The target is a nuclear transport factor 2 family protein from Variovorax.

Target sequence: MLPVHVVQRQFEAYNAHDLSAFLETYAENAELYRAPSTEPVASGKAAISELYATKVFAVKSHRAELLSRMVCGTKVVDHERVFGLRERPFEVVAVYHMANGLIERVWIFPEE

Starting nanobody, numbered sequentially along the chain: QVQLVETGGGLVQAGGSLRLSCAASGSIDIIKTVGWFRQAPGKEREFVATIIRISGSTYYADSVKGRFTISRDNGKNMVYLQMHSLKPEDTAIYYCAAATVITVDRIRLYKYWGQGTQVTVSS

The two are predicted to dock like this:
Amino acid sequence: MLPVHVVQRQFEAYNAHDLSAFLETYAENAELYRAPSTEPVASGKAAISELYATKVFAVKSHRAELLSRMVCGTKVVDHERVFGLRERPFEVVAVYHMANGLIERVWIFPEE
Amino acid sequence: QVQLVETGGGLVQAGGSLRLSCAASGSIDIIKTVGWFRQAPGKEREFVATIIRISGSTYYADSVKGRFTISRDNGKNMVYLQMHSLKPEDTAIYYCAAATVITVDRIRLYKYWGQGTQVTVSS
Repeated sequence: MLPVHVVQRQFEAYNAHDLSAFLETYAENAELYRAPSTEPVASGKAAISELYATKVFAVKSHRAELLSRMVCGTKVVDHERVFGLRERPFEVVAVYHMANGLIERVWIFPEE
Repeated sequence: QVQLVETGGGLVQAGGSLRLSCAASGSIDIIKTVGWFRQAPGKEREFVATIIRISGSTYYADSVKGRFTISRDNGKNMVYLQMHSLKPEDTAIYYCAAATVITVDRIRLYKYWGQGTQVTVSS
């Protein structure tokens, strides 16, 4: 499956509030980073599951809009606007790295 | 920063039980994950159990699943490892460790460590 198709499935699962489908797009060794930190916010699929279950999928109003997307080899870059998680909508840039047809790394860059 | 102190180690007969305690002090609000690791003579330090502070979810190494239980108190400064059905191969120094990120068995991400407590299981 092409990198862009995997990231699109993850995005659709996010907006469908389907944590199981969301996690199926992630590798077991996946790591999530939030810039500028060089330490992962969550390391391993179980940790990613804990983070998203408690901070995102617990919020019934959460959703994201895809504003633009770039594809470069094994990388997909999504500029998103996120709703429901804070008092006001906010934007992020997410960089996804694919390995073996799954998301292996995500770097989140906040707009500030 | 964060200090961790383990207690409860000792000598126990095979088939017996022990409960280890880990007291956390200092800047404990930054802790996201607490785990137990162990190191037997001549071996590398290995994962035993982890508890995620925000969710209370627990995870175990296959070798201890069903025999060990990690738990925490309501005050968030104490973590326990209840060990049942102990075997001689459980003999090791047991370490409490803490991470400021969510992780399970990624030892490199555990930044704070206690001094360890010896558990010896006689046959």

All structures and binding outcomes described here are computational estimates, and none has been measured.

## Variant 1: G56D

For the G56D variant, predicted affinity improves. The starting nanobody cannot be placed reliably on the target, whereas the variant can. D56, in CDR2, forms no lasting contact with the target, so contacts do not explain the gain; replacing a flexible glycine may restrict the loop's shape. This variant becomes the parent.

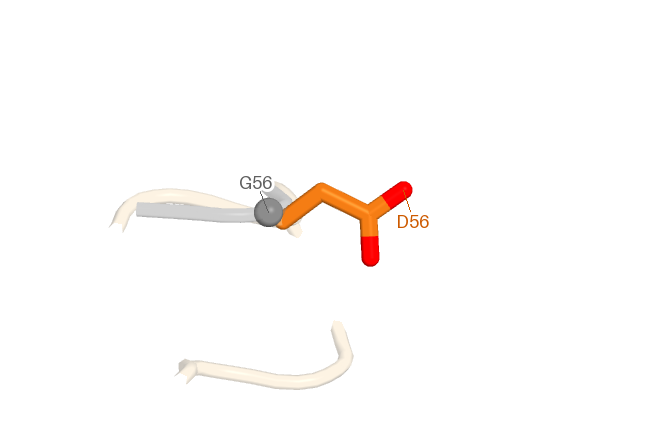
G56D, with the old residue in gray and the new in orange; target residues, blue in the close-ups, are too distant to appear here. Dashes in these pictures mark polar contacts in a single prediction; a bond that most other predictions lack is treated as absent in the text.

## Variant 2: S55L

S55L pushes predicted binding sharply downward. In the parent, S55 of CDR2 hydrogen-bonds to E50 on a target helix. Leucine is larger and has no hydroxyl to offer the carboxylate, and either difference could explain why the binding mode becomes uncertain. S55 is retained.

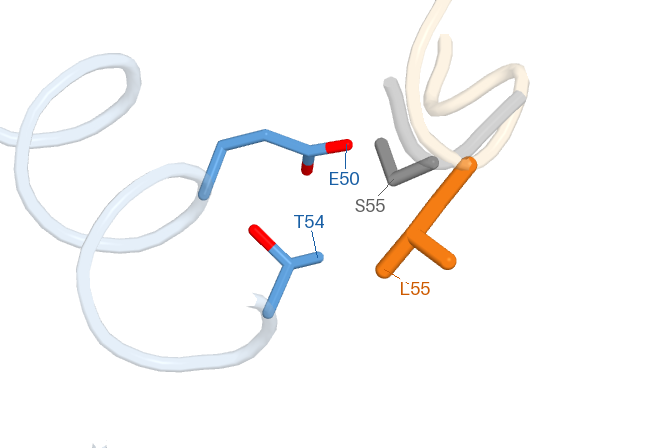
S55L beside target E50 and T54.

## Variant 3: S57K and R106T

The S57K/R106T variant is predicted to lose much of its affinity. In the parent, S57 (CDR2) hydrogen-bonds to target E50. R106 (CDR3) forms a salt bridge with target E31, hydrogen-bonds to the N29 backbone and to S43, and rests against S43. Threonine lacks arginine's reach and charge, while lysine may be too long to replace serine. No dependable complex emerges, and the two effects cannot be separated. Neither mutation is kept.

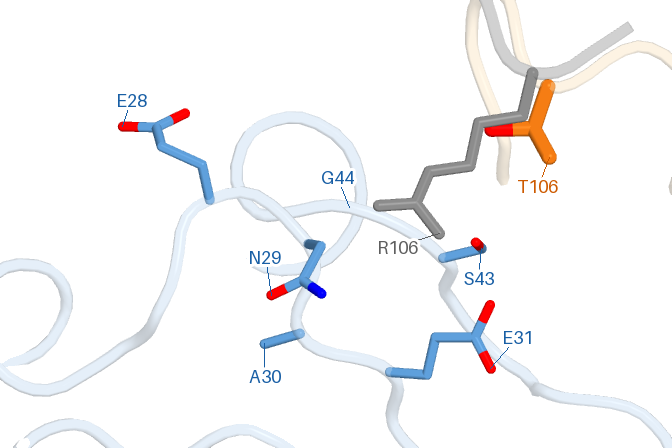
R106T with target residues including N29, E31 and S43.

## Variant 4: V101E

With V101E, binding probably deteriorates severely. V101 of CDR3 lies against target P40 in the parent, and the variant has no well-defined placement. Glutamate plausibly suits this spot poorly because it brings a charge to a nonpolar contact, next to the target's acidic E39. The parent is unchanged.

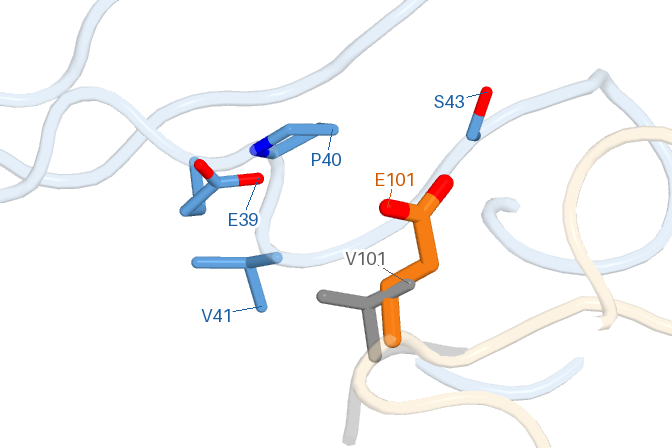
V101E near target E39, P40, V41 and S43.

## Variant 5: R108L

Modelled with the target, the R108L variant appears to be a much weaker binder. The parent's R108, in CDR3, forms a salt bridge with target E31. Leucine cannot pair with a carboxylate, which may be why the complex is no longer well defined. The mutation is discarded.

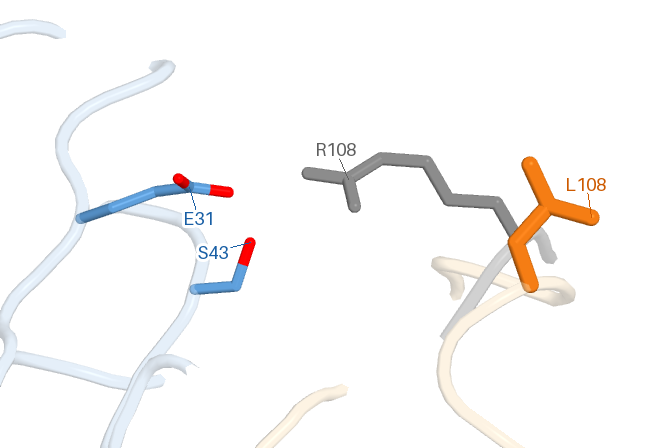
R108L with target E31 and S43.

## Variant 6: T103G

For T103G, computed affinity declines steeply, and the nanobody's position becomes unclear. T103 of CDR3 only grazes target S43 and A47, too little to explain the loss. Glycine may instead loosen a loop that a β-branched residue helps to shape. T103 stays.

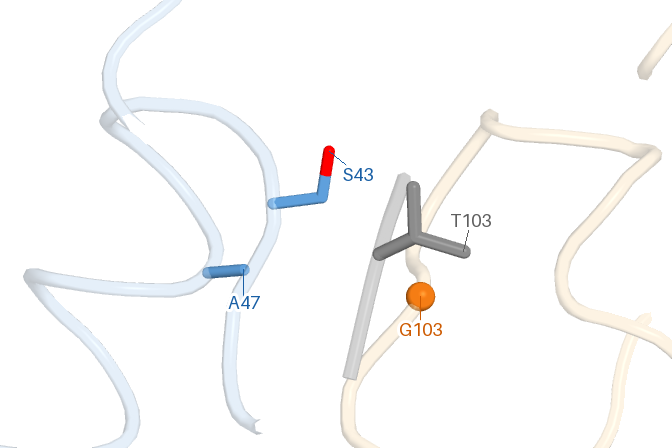
T103G near target S43 and A47.

## Variant 7: R106L and L109Y

Together, R106L and L109Y drive predicted binding far lower, leaving no trustworthy docking arrangement. Both lie in CDR3. Leucine at 106 cannot reproduce the salt bridge to target E31 or the hydrogen bonds to N29 and S43. L109 only brushes target S43, and tyrosine adds bulk there. Both variants lacking R106 fare badly, which suggests that it matters, but each carries a second mutation. The parent stands.

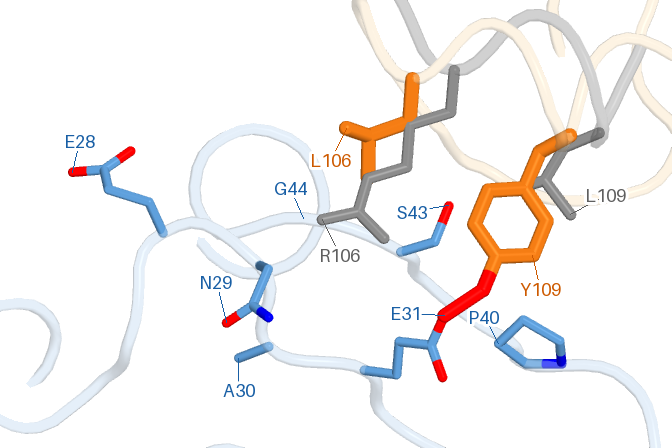
R106L and L109Y with target residues including N29, E31, P40 and S43.

## Variant 8: I54T

The I54T variant loses considerable affinity in the prediction. The parent's I54, in CDR2, sits against T54 of the target helix. Threonine keeps the β-branch but is smaller and more polar, so reduced hydrophobic contact may explain the unsettled complex. Isoleucine is kept.

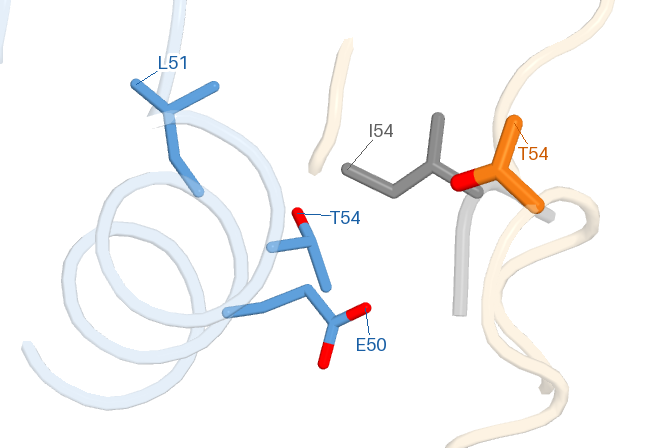
Binder mutation I54T facing target E50, L51 and T54.

## Variant 9: V104F

With V104F, binding is expected to worsen greatly. V104 of CDR3 makes only a glancing contact with target A46, and the variant cannot be positioned with confidence. A phenyl ring may crowd the helix or disturb the loop, although so light a contact offers little evidence. V104 remains.

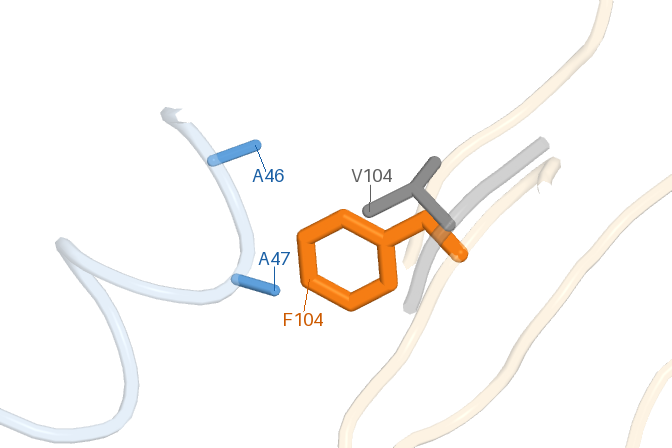
V104F beside target A46 and A47.

## Variant 10: Y59T

In the modelled complex, Y59T seems to bind far more weakly. The parent's Y59, in CDR2, lies against target A46 and E50 and hydrogen-bonds to E50. Threonine retains a hydroxyl but probably cannot span the distance or replace the ring's surface. Its binding mode is unresolved, and Y59 is retained.

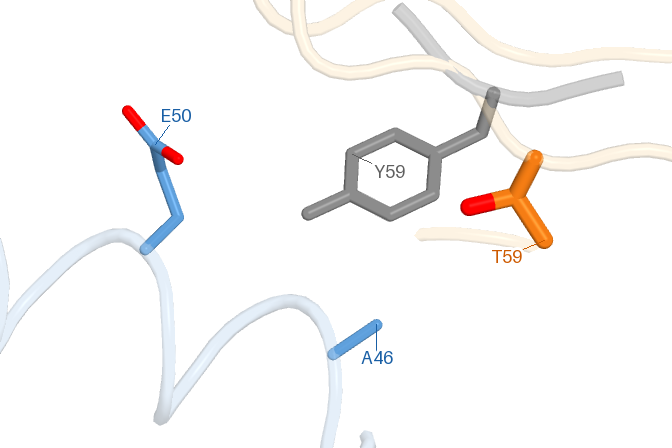
Y59T with target A46 and E50.

## Variant 11: S55T

For S55T, predicted affinity falls markedly, with no reliable placement. Threonine could in principle preserve serine's hydrogen bond to target E50. Taken with S55L, the result suggests that a hydroxyl is insufficient and that even an extra methyl group is poorly accommodated. The parent keeps serine.

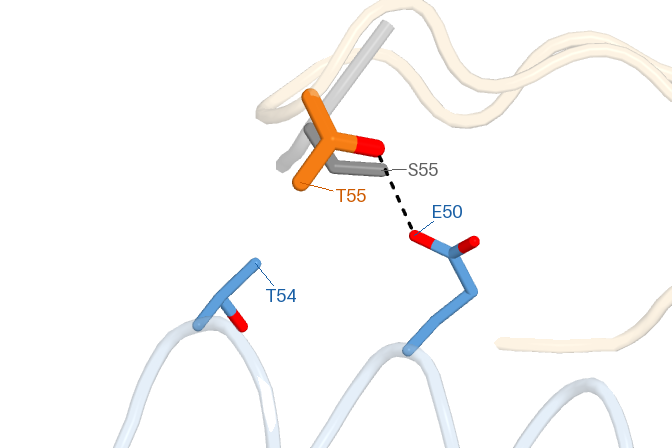
S55T next to target E50 and T54.

## Variant 12: R108M

R108M pushes computed binding well below the parent's and leaves the complex ill defined. Methionine is long and flexible like arginine but cannot form the salt bridge to target E31. Both uncharged replacements at 108 thus point to a role for the positive charge in this parent. R108 stays.

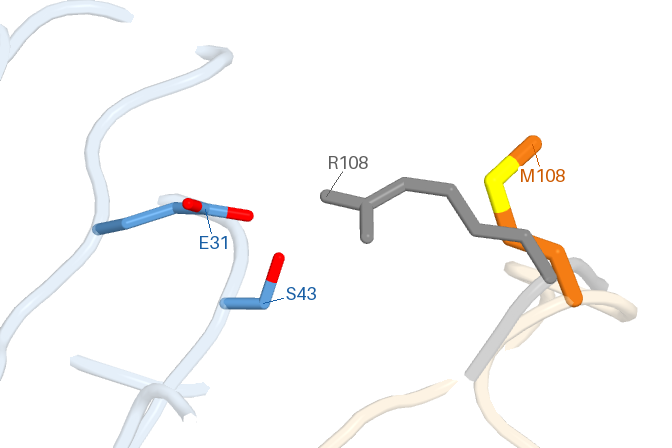
R108M near target E31 and S43.

## Variant 13: I52F

The I52F variant gains substantially in predicted affinity. I52 of CDR2 contacts only target E50, whereas F52 covers A46, A47 and E50. The small alanines plausibly leave a shallow nonpolar patch on the helix that suits a flat ring.

Neighboring contacts also shift. Binder S55 adds a backbone hydrogen bond to target E50, and I102 of CDR3 now lies against that residue. S57 and Y59 lose their hydrogen bonds to E50, and Y59 no longer rests on it. This variant becomes the parent.

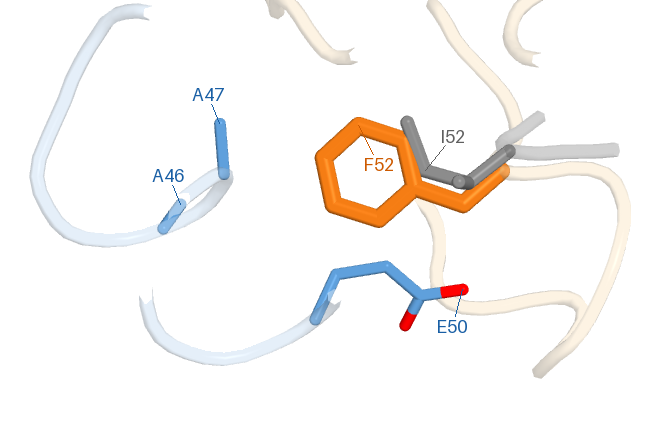
I52F with target A46, A47 and E50.

## Variant 14: S55H

With S55H, binding probably deteriorates drastically. S55 now makes both backbone and side-chain hydrogen bonds to target E50. Histidine can donate a hydrogen bond, yet the variant has no dependable binding mode. As with leucine and threonine, greater size is a likely cause. The mutation is dropped.

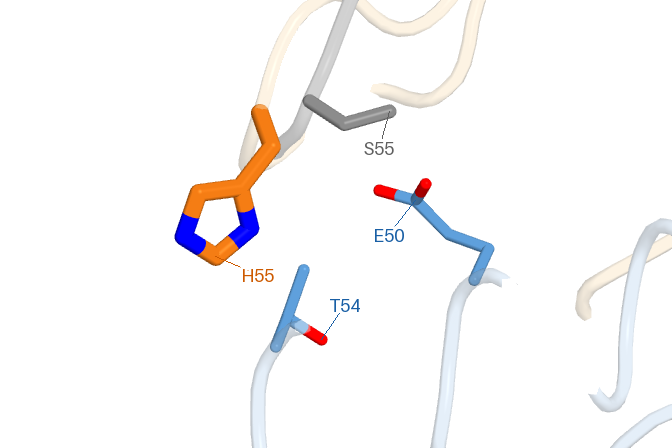
S55H beside target E50 and T54.

## Variant 15: F52V

Modelled against the target, F52V looks like a much poorer binder, and its placement is uncertain. Valine is hydrophobic but smaller even than the original isoleucine, and probably cannot cover target A46, A47 and E50 as the ring does. F52 is retained.

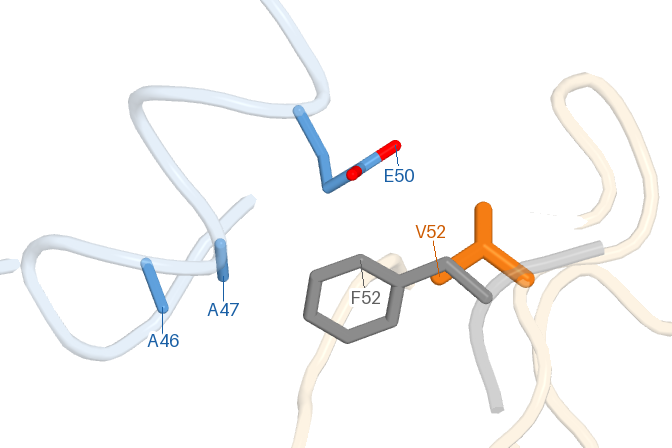
F52V facing target A46, A47 and E50.

## Variant 16: F52Y

For F52Y, predicted affinity drops heavily, and the complex is again poorly defined. Tyrosine preserves the ring that contacts target A46, A47 and E50 but adds a hydroxyl, which may clash or be buried without a partner. The position appears to need both the size and the nonpolar character of phenylalanine. The parent is unchanged.

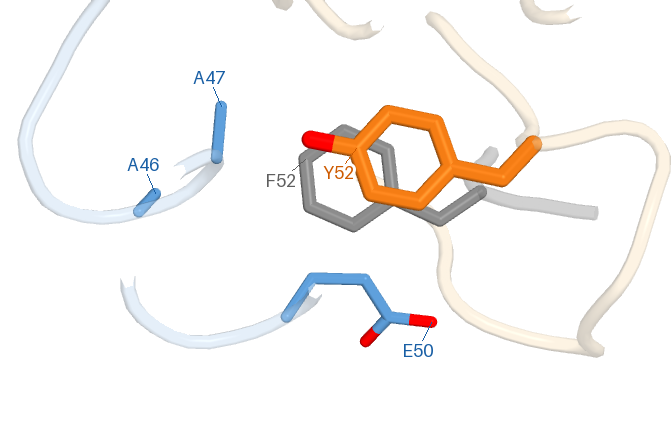
F52Y with target A46, A47 and E50.

## Variant 17: R53V and V101P

R53V and V101P together move predicted binding upward. Neither arginine nor valine at CDR2 position 53 contacts the target consistently. In CDR3, V101 of the current parent lies against target V41, as does P101. Contacts therefore do not explain the gain. Proline, which is nonpolar unlike the glutamate tried earlier, may stiffen the loop, but neither mutation can be credited alone. Both are carried forward.

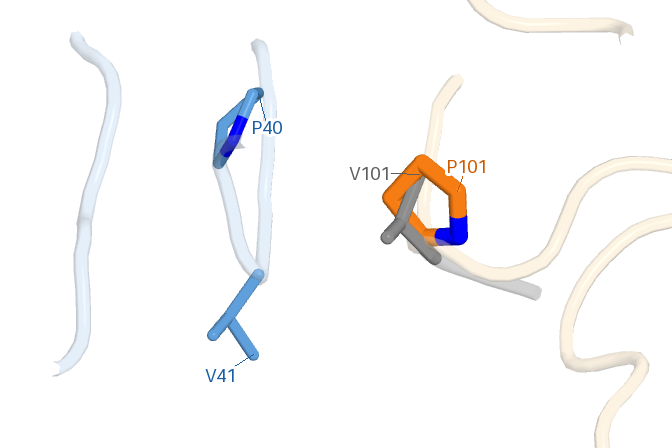
V101P near target P40 and V41.

## Final design

The best design is variant 17, which carries I52F, R53V, G56D and V101P. It has a confidently modelled interface and far better predicted binding than the starting nanobody.

Final sequence: QVQLVETGGGLVQAGGSLRLSCAASGSIDIIKTVGWFRQAPGKEREFVATIFVISDSTYYADSVKGRFTISRDNGKNMVYLQMHSLKPEDTAIYYCAAATPITVDRIRLYKYWGQGTQVTVSS

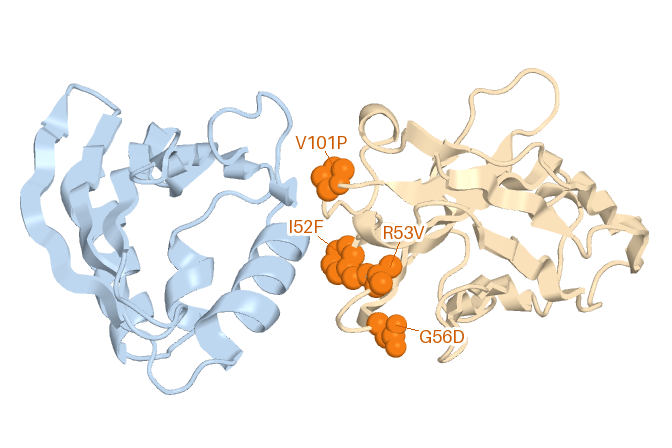
The final complex, with the target in pale blue, the binder in pale orange and the side chains that differ from the start as orange spheres.

## What the predictions favor

The predictions favor a binder that covers the target helix from A46 to T54 and pairs with the adjacent strand. In CDR2, they favor phenylalanine at 52 over target A46, A47 and E50, isoleucine at 54 against target T54, a compact serine at 55 hydrogen-bonding to target E50, and tyrosine at 59 on target A46.

In CDR3, I102 forms backbone-to-backbone hydrogen bonds with target V41 and S43 and lays its hydrophobic side chain against A47, E50 and L51, although no variant tests it. Nonpolar P101 and L109 meet target V41 and P40, respectively.

D56, and V53 together with P101, are favored for reasons the contacts do not reveal. R106 and R108 pair with target E31 in an earlier parent, where replacing R108 is costly; they are retained but are not among the final model's main contacts.

The predictions disfavor enlarging S55, shrinking F52 or adding a hydroxyl to it, threonine at 54 or 59, an acidic residue at 101, glycine at 103 and a bulky ring at 104.